Biochemist: How does a nanobody cover a patch where greasy leucine and phenylalanine side chains lie among lysines and acidic residues, which are costly to take out of water? That is the problem at this site on YoeB, a bacterial endoribonuclease.

The target sequence is MGYKLKFSKYALKDAKRLEECGLDKKAKEILKILKENPYQNPPPYEKLKGNLRGKLSRRINIQHRIIYEVLDEEKIVKIYRMWTHYK

The starting nanobody, our first template, is QVQLQESGGGLVQAGGSLRLSCAASGYTGSILVMGWYRQAPGKEREFVAAIDSGGDTMYADSVKGRFTISRDNAKNTVYLQMNSLKPEDTAVYYCAAFTMSPSIRFYWGQGTQVTVSS

Co-folded model of the target and the binder:
């Protein structure tokens, strides 16, 4: 079961920051999980609420998260953000 | 490891059109997204448009309906068709390529000047 990753314009900007800070390896590990099974647990993920309802979150570290949405029928994971705390 | 060559910039009258091209070479199989950013004098580099390996496109709100990004997979080349140009579109336009392997990284071209006169 495989998914295609789609990156938002904001996620592309976040990826630039991750490269600058040396966090690219950890982020890459999480993105690989999302390509294979975005619901894999462990590691755990959170379902977001409020204006981010329908999106999921996984930690890169204590500071940064990847925020994404799964389109199961299309087999697509949309990556919305990859930097810092987004609700 | 990825090299980007831009072309197509120049001077154009407001309301006119230009087409930018960016050819990628080197380790191109790792490119997930290609696109365009621009930087006007005194401003930060901003996102303009991008196209992913599956052909899906993204646009900044300021260019939607006027700019079209496309890709020729056989040539590893992306194009930015810029129509209905405005003076505020004046900037240096940079081609960018985003990779995830071997690492999360952006590659940038040298930039091409686009100047829109009123």
């Amino acid at each position: 079961m495989g998914y295609k990753l789609k990156f938002s314009k904001y996620a592309l900007k976040d990826a630039k920051r991750l490269e600058e800070c040396g966090l690219d390896k950890k982020a890459k590990e999480i993105l690989k999980i999302l390509k294979e099974n975005p619901y894999q647990n462990p590691p755990p993920y959170e379902k977001l609420k409020g204006n981010l309802r329908g999106k999921l979150s996984r930690r890169i570290n204590i500071q940064h998260r990847i925020i994404y949405e799964v389109l199961d029928e299309e087999k697509i994971v949309k990556i919305y953000r990859m930097w810092t705390h987004y609700k | 490891q990825v090299q980007l060559q831009e072309s197509g910039g120049g001077l154009v009258q407001a309301g006119g059109s230009l087409r930018l091209s960016c050819a990628a070479s080197g380790y191109t199989g790792s490119i997930l997204v290609m696109g365009w950013y621009r930087q006007a004098p005194g401003k930060e580099r901003e996102f303009v448009a991008a196209i992913d390996s599956g052909g899906d496109t993204m646009y900044a709100d300021s260019v939607k309906g006027r700019f079209t990004i496309s890709r020729d997979n056989a040539k590893n080349t992306v194009y930015l068709q810029m129509n209905s140009l405005k003076p505020e579109d004046t900037a240096v336009y940079y081609c960018a390529a985003f990779t995830m392997s071997p690492s999360i990284r952006f590659y940038w071209g040298q930039g091409t000047q686009v100047t829109v006169s009123s």

Structural biologist: All the structures and binding outcomes here are computed, and none is measured. Numbering runs sequentially along each chain, without an antibody scheme. Each mutant is compared with the template, the best design so far.

Biochemist: What does Phe98Leu do in the binder's CDR3?

Structural biologist: Predicted affinity falls. Phe98 lies against the target's Phe7, Leu12 and Ala15, and a smaller side chain may fill that space less well in this template. The mutant cannot be placed reliably, so that is only an inference.

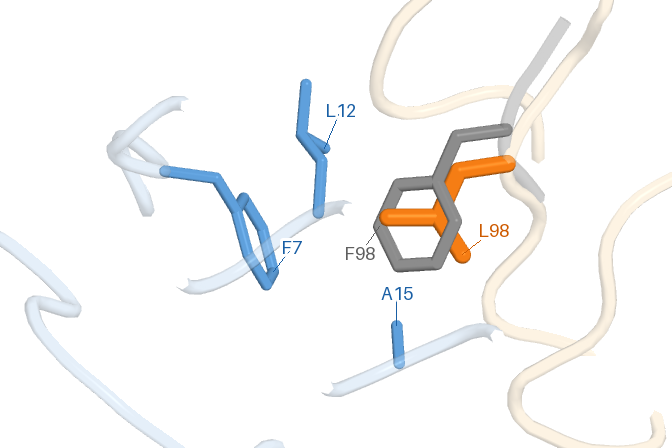
Phe98Leu beside target Phe7, Leu12 and Ala15, with the old side chain gray, the new one orange and target residues blue. Throughout, dashed lines are the polar contacts of just the one model drawn; the text goes by what most predictions agree on, which may be fewer bonds.

Biochemist: And Phe106Tyr, in the same loop?

Structural biologist: Predicted binding is weaker. Phe106 rests on target Ala15 and Lys16, and its backbone hydrogen-bonds to Glu19. Tyrosine adds only a hydroxyl, and with no dependable pose the contacts don't explain the loss.

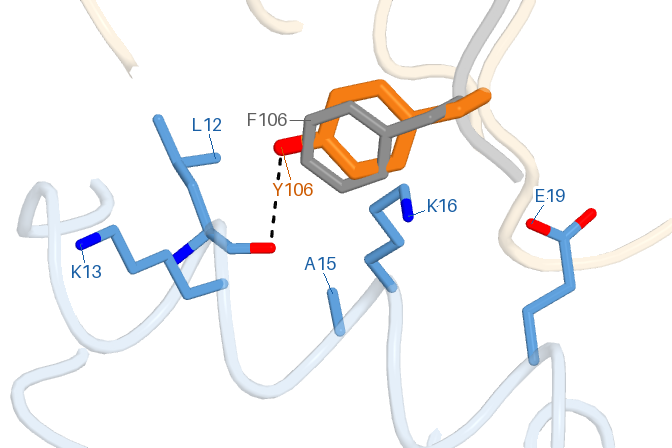
Phe106Tyr near target Ala15, Lys16 and Glu19.

Biochemist: What about Val33Phe in CDR1?

Structural biologist: The modelled interaction gets weaker. Valine touches the target's Leu12. The mutant's placement is uncertain, but a ring may be too bulky there.

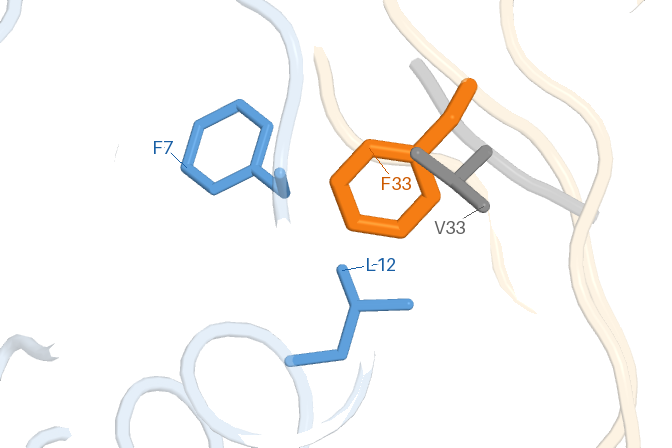
Val33Phe with target Phe7 and Leu12.

Biochemist: How does Asp56Gly in CDR2 fare?

Structural biologist: Predicted affinity is lower. Asp56, like the binder's Asp52, forms a salt bridge with target Lys6. No reliable pose emerges, but glycine has no charge to offer, which plausibly accounts for the loss.

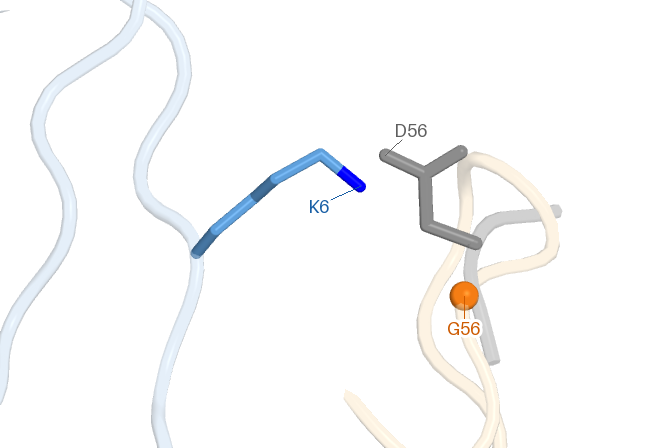
Asp56Gly beside target Lys6.

Biochemist: And Met100Lys in CDR3?

Structural biologist: Predicted affinity falls, and the binding geometry is unresolved. Methionine lies against target Leu5, Leu31 and Lys35. Lysine would bring a positive charge to greasy side chains and another lysine, probably a poor match.

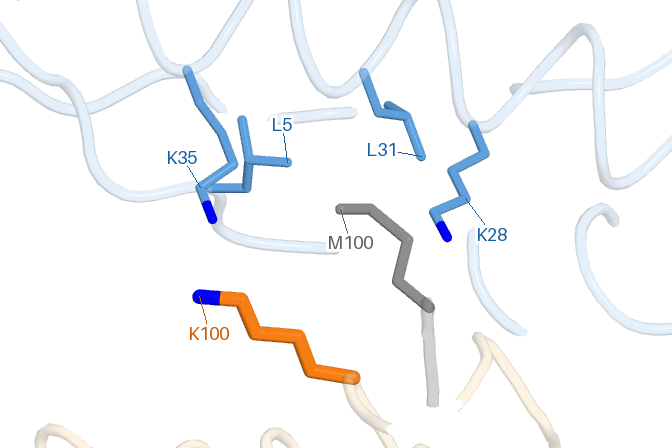
Met100Lys laid onto the template's pose, near target Leu5, Leu31 and Lys35.

Biochemist: What happens with Ser101Arg, Ile104Leu and Phe106Tyr together in CDR3?

Structural biologist: Predicted affinity rises, and this mutant becomes the template. Arg101 only grazes target Lys28, as serine does. Leu104 keeps target Ala27 and Leu31 while trading packing against Asp24 for Lys28. Tyr106 retains the phenylalanine's contacts and adds a hydrogen bond to the backbone of target Leu12. The backbone of binder Met100 also gains a hydrogen bond to target Lys28. No single edit can take the credit, especially as Phe106Tyr alone is unfavorable in the starting design.

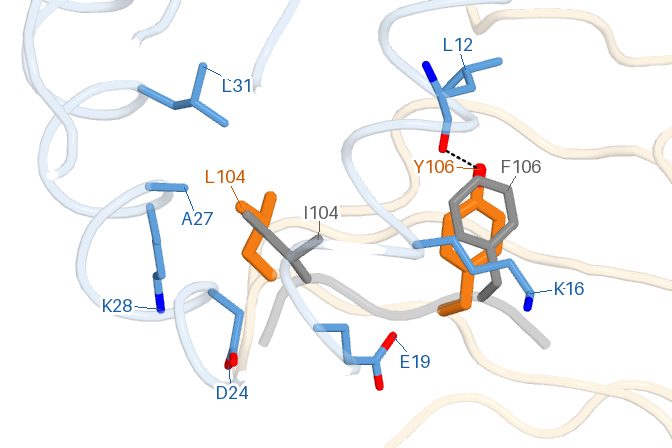
Ile104Leu and Phe106Tyr among target Leu12, Lys16, Ala27, Lys28 and Leu31.

Biochemist: From there, what do Arg101Gly, Leu104Tyr and Arg105Gln do?

Structural biologist: Predicted binding is much weaker, with no trustworthy pose. Glutamine cannot keep Arg105's salt bridge to target Glu19, tyrosine may crowd target Ala27, Lys28 and Leu31, and glycine may loosen the loop. Their effects cannot be separated.

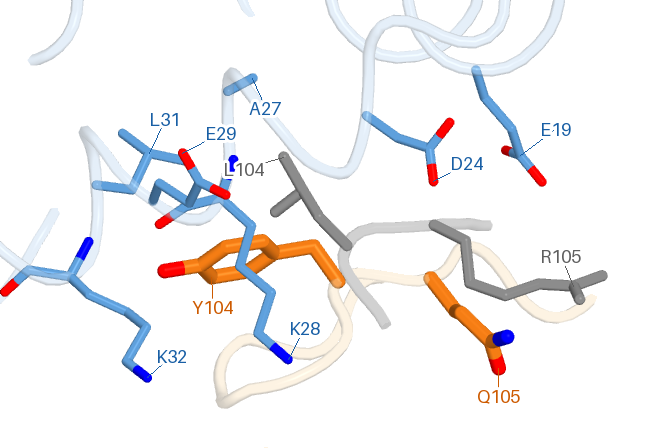
Leu104Tyr and Arg105Gln laid onto the template's pose, near target Glu19, Ala27, Lys28 and Leu31.

Biochemist: What about Ala50Phe in CDR2?

Structural biologist: Predicted affinity falls sharply. Alanine just reaches target Leu12, but a light contact need not mean spare room. The ring may not fit, though the mutant's position is too uncertain to tell.

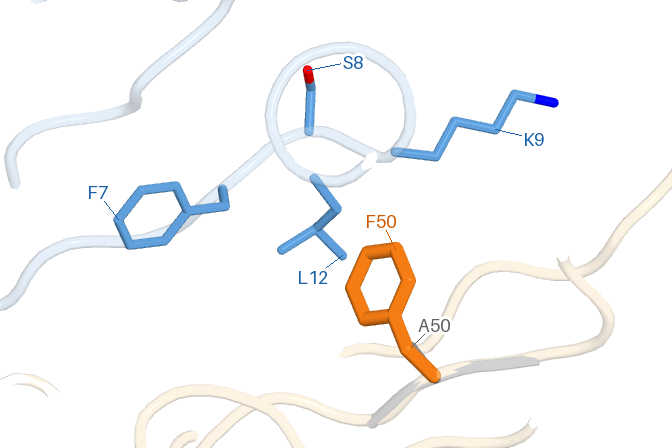
Ala50Phe overlaid on the template's pose, with target Phe7, Ser8, Lys9 and Leu12.

Biochemist: And Leu32Phe in CDR1?

Structural biologist: The modelled interaction gets far weaker, and no clear pose emerges. Leu32 sits against target Phe7. Phenylalanine is also hydrophobic, so size or shape is the likelier problem.

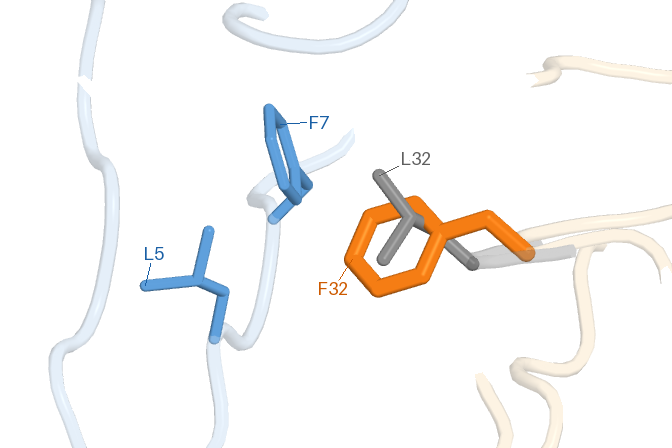
Leu32Phe beside target Leu5 and Phe7.

Biochemist: How does Met100Leu compare?

Structural biologist: Predicted affinity is lower. In this template methionine touches target Lys28, Leu31, Lys32 and Lys35, and leucine keeps that packing except at Lys32. Taken with the lysine mutant, this suggests a preference for a long, flexible, uncharged chain.

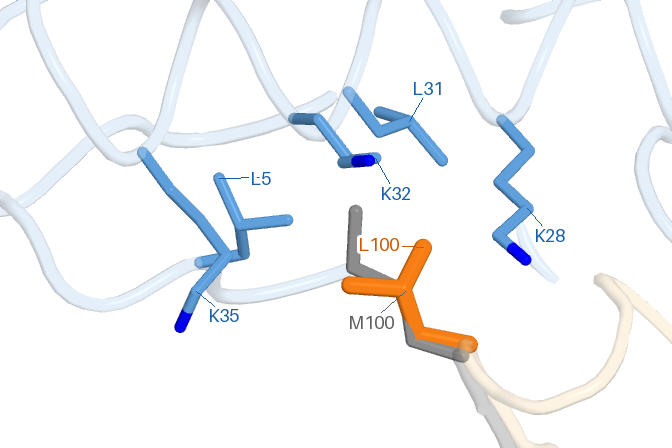
Met100Leu among target Lys28, Leu31, Lys32 and Lys35.

Biochemist: What does Pro102Ser do in CDR3?

Structural biologist: Predicted binding is stronger, and the edit joins the template. Proline's backbone hydrogen-bonds to target Lys28, whereas serine only brushes Lys25 and Lys28. Binder Met100 also loses its hydrogen bond to target Lys28 and its contact with Lys35. These losses don't explain the gain. Perhaps the loop settles more comfortably without proline's ring.

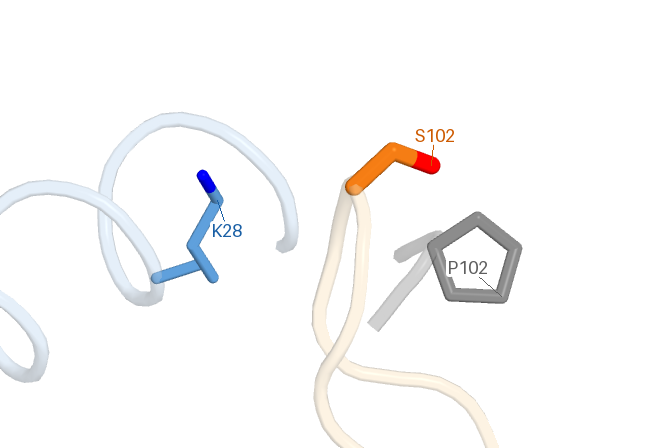
Pro102Ser beside target Lys28.

Biochemist: And Leu104Lys?

Structural biologist: Predicted affinity falls steeply. Leu104 nestles against target Ala27, Lys28 and Leu31, with a main-chain hydrogen bond to the backbone of Asp24. The mutant has no reliable pose, but burying a charge there is probably costly.

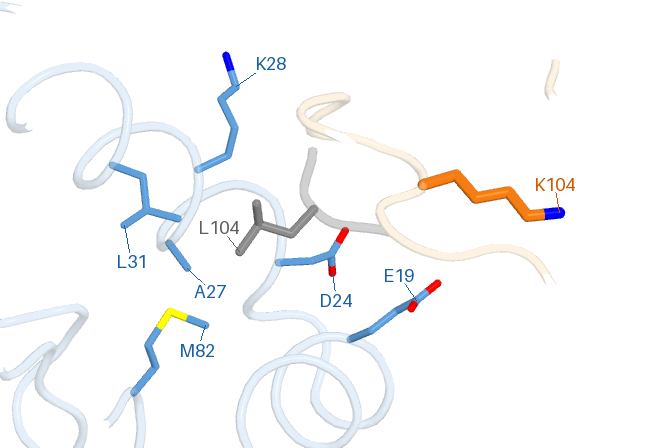
Leu104Lys laid onto the template's pose, near target Asp24, Ala27, Lys28 and Leu31.

Biochemist: What does Val33Phe do on this template?

Structural biologist: Predicted binding is far weaker, again without a settled pose. Valine still touches target Leu12, and a loss in both backgrounds supports the idea that space is tight.

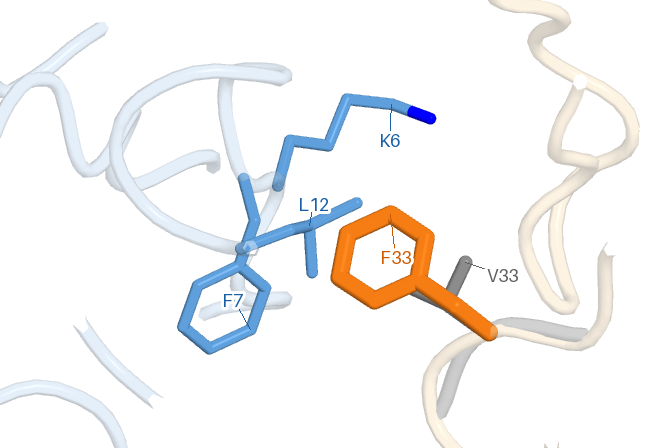
Val33Phe overlaid on the template's pose, with target Lys6, Phe7 and Leu12.

Biochemist: And Phe98Leu on this template?

Structural biologist: Predicted affinity rises sharply, and the edit is carried forward. Leu98 keeps target Phe7 and Ala15 but gives up Leu12. Elsewhere, binder Phe47 gains target Lys13, binder Leu104 exchanges target Ala27 and Lys28 for Met82, and binder Met100 leaves target Lys32. The same edit is unfavorable in the starting design, so its effect depends on the intervening CDR3 changes. With those present, the smaller side chain may let the interface reseat.

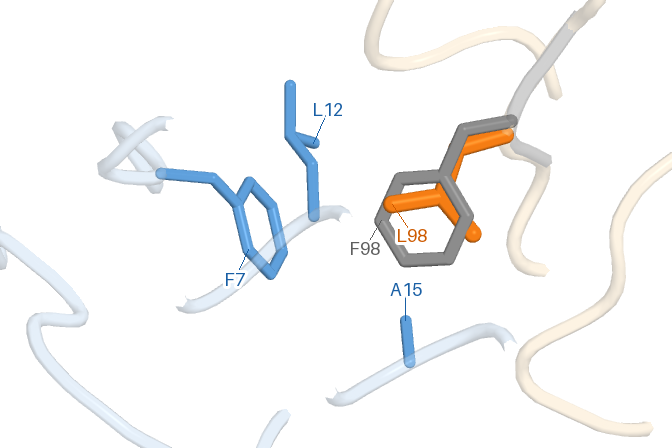
Phe98Leu with target Phe7, Leu12 and Ala15.

Biochemist: What about Asp56Glu, Ser102Pro and Ser103Gly together?

Structural biologist: The modelled interaction gets weaker. Glu56 keeps the salt bridge to target Lys6, but Gly103 loses serine's hydrogen bond to target Asp24 and its close packing against Asp24 and Lys25. Binder Phe47 loses target Lys13, and binder Tyr59 loses its backbone hydrogen bond to target Lys9. Binder Pro102 and Met100 regain backbone bonds to target Lys28, and binder Leu104 picks up target Ala15 and Ala27, apparently without compensating. Losing Ser103 is a plausible cause, though it is not isolated.

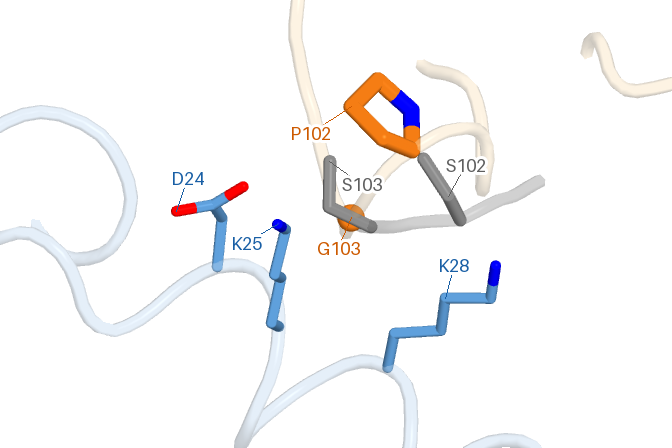
Ser103Gly and Ser102Pro near target Asp24, Lys25 and Lys28.

Biochemist: What happens with Tyr106Phe?

Structural biologist: Predicted affinity is essentially unchanged, and the template keeps tyrosine. Phenylalanine preserves the contacts with target Ala15, Lys16 and Glu19, losing only the hydrogen bond to Leu12's backbone. The hydroxyl seems to add little here, perhaps because its bond merely replaces one to water.

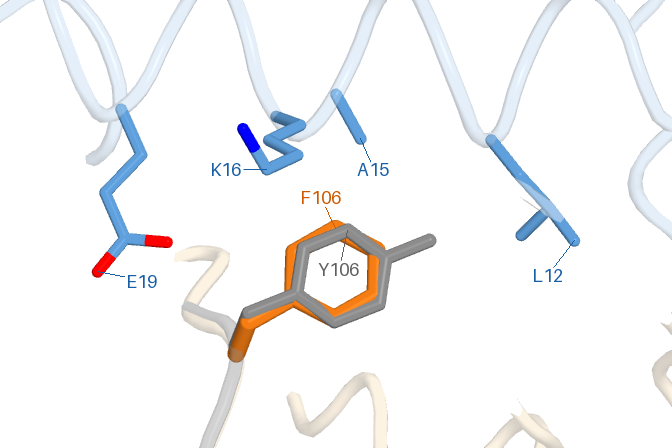
Tyr106Phe beside target Leu12, Ala15, Lys16 and Glu19.

Biochemist: And Leu98Val?

Structural biologist: Predicted affinity is much lower, and the mutant cannot be placed with confidence. Valine is shorter and branches nearer the backbone, so it may not reach target Phe7 and Ala15 as leucine and phenylalanine do.

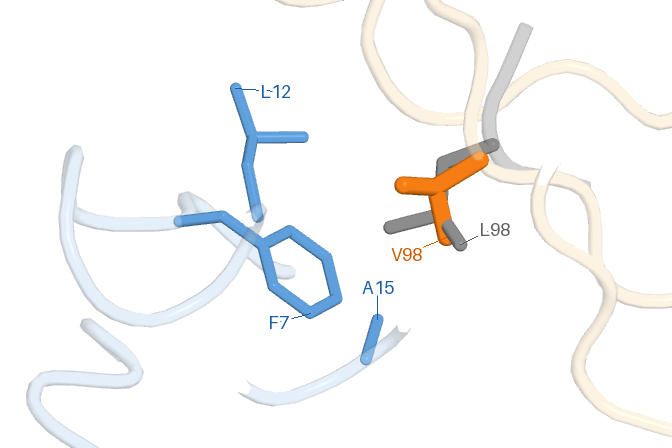
Leu98Val with target Phe7, Leu12 and Ala15.

Biochemist: How do Tyr59Pro, Arg101Phe and Ser103Asn fare together?

Structural biologist: Predicted binding is much weaker. In CDR2, Pro59 loses the backbone hydrogen bond to target Lys9, and neighboring binder Met58 loses its packing against that lysine, perhaps because proline distorts the strand. Asn103 still touches target Asp24 but loses the hydrogen bond and the Lys25 contact. Phe101, like arginine, only skims target Lys28. Any of these edits could contribute.

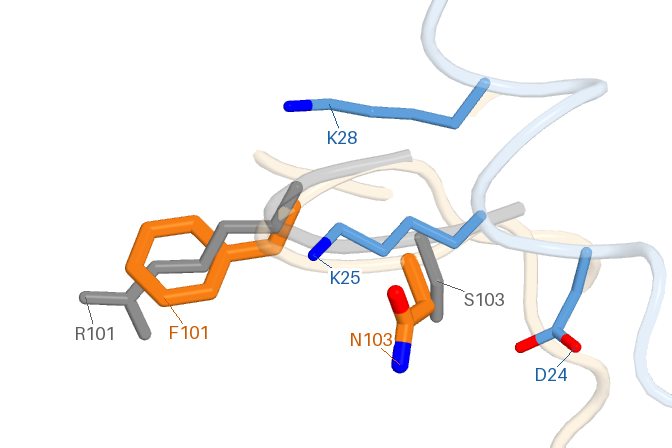
Ser103Asn and Arg101Phe near target Asp24, Lys25 and Lys28.

Biochemist: What about Gly54Ser, Asp56Leu and Arg105Phe?

Structural biologist: Predicted affinity falls a long way, leaving no dependable pose. Gly54 in CDR2 hardly reaches target Lys6, while Asp56 and Arg105 form salt bridges with target Lys6 and Glu19 respectively. Greasy replacements may leave those target charges poorly compensated, though the serine could matter too.

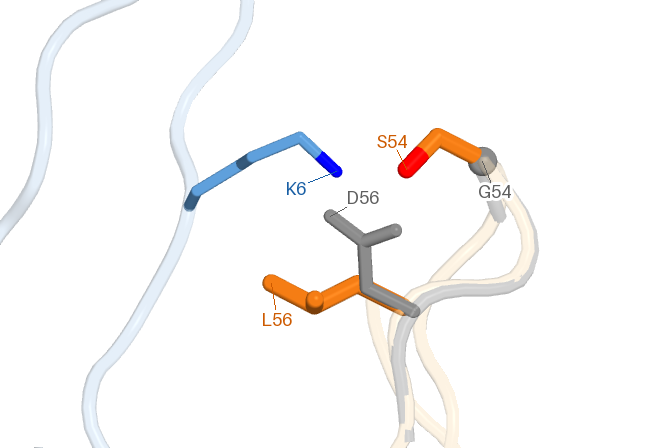
Asp56Leu and Gly54Ser laid onto the template's pose, beside target Lys6.

Biochemist: Which design comes out best overall?

Structural biologist: The one carrying Phe98Leu, Ser101Arg, Pro102Ser, Ile104Leu and Phe106Tyr. Its predicted affinity is far higher than the starting nanobody's, and its interface is modelled with confidence.

Its sequence is QVQLQESGGGLVQAGGSLRLSCAASGYTGSILVMGWYRQAPGKEREFVAAIDSGGDTMYADSVKGRFTISRDNAKNTVYLQMNSLKPEDTAVYYCAALTMRSSLRYYWGQGTQVTVSS

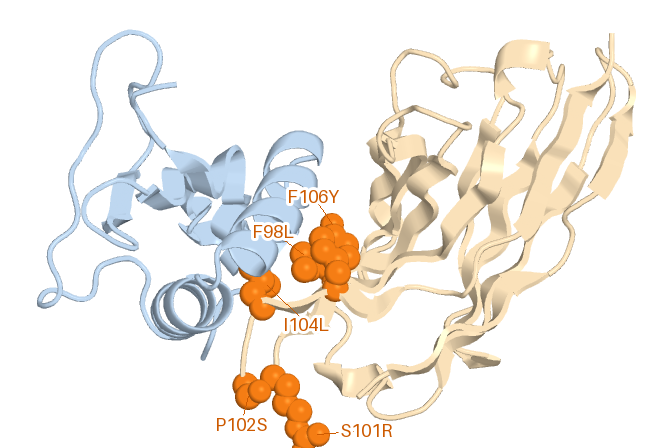
The whole final complex, with the target pale blue, the binder pale orange and side chains that differ from the start as orange spheres.

Biochemist: So what does this target want from a binder?

Structural biologist: The predictions favor a closely fitted hydrophobic center. Binder Leu32, Val33 and Leu98 cover target Phe7, Leu12 and Ala15, with leucine preferred at 98 only in the remodelled CDR3. Binder Met100 and Leu104 meet target Leu31, and an aromatic ring at 106, tyrosine or phenylalanine in the final setting, lies on target Ala15 and Lys16. The binder's framework residues Phe47 and Trp108 rest against target lysines.

Around that center, they favor matched polar partners: binder Asp52 and Asp56 for target Lys6, binder Asp61 and the Tyr59 backbone for target Lys9, binder Arg105 for target Glu19, and binder Ser103 for target Asp24, with serine rather than proline at binder position 102.

They disfavor phenylalanine at binder positions 32, 33 and 50, lysine at 100 or 104, leucine at 100, valine at 98, and loss of the acid at 56. They also suggest that a CDR3 edit deserves another look once the loop around it has changed.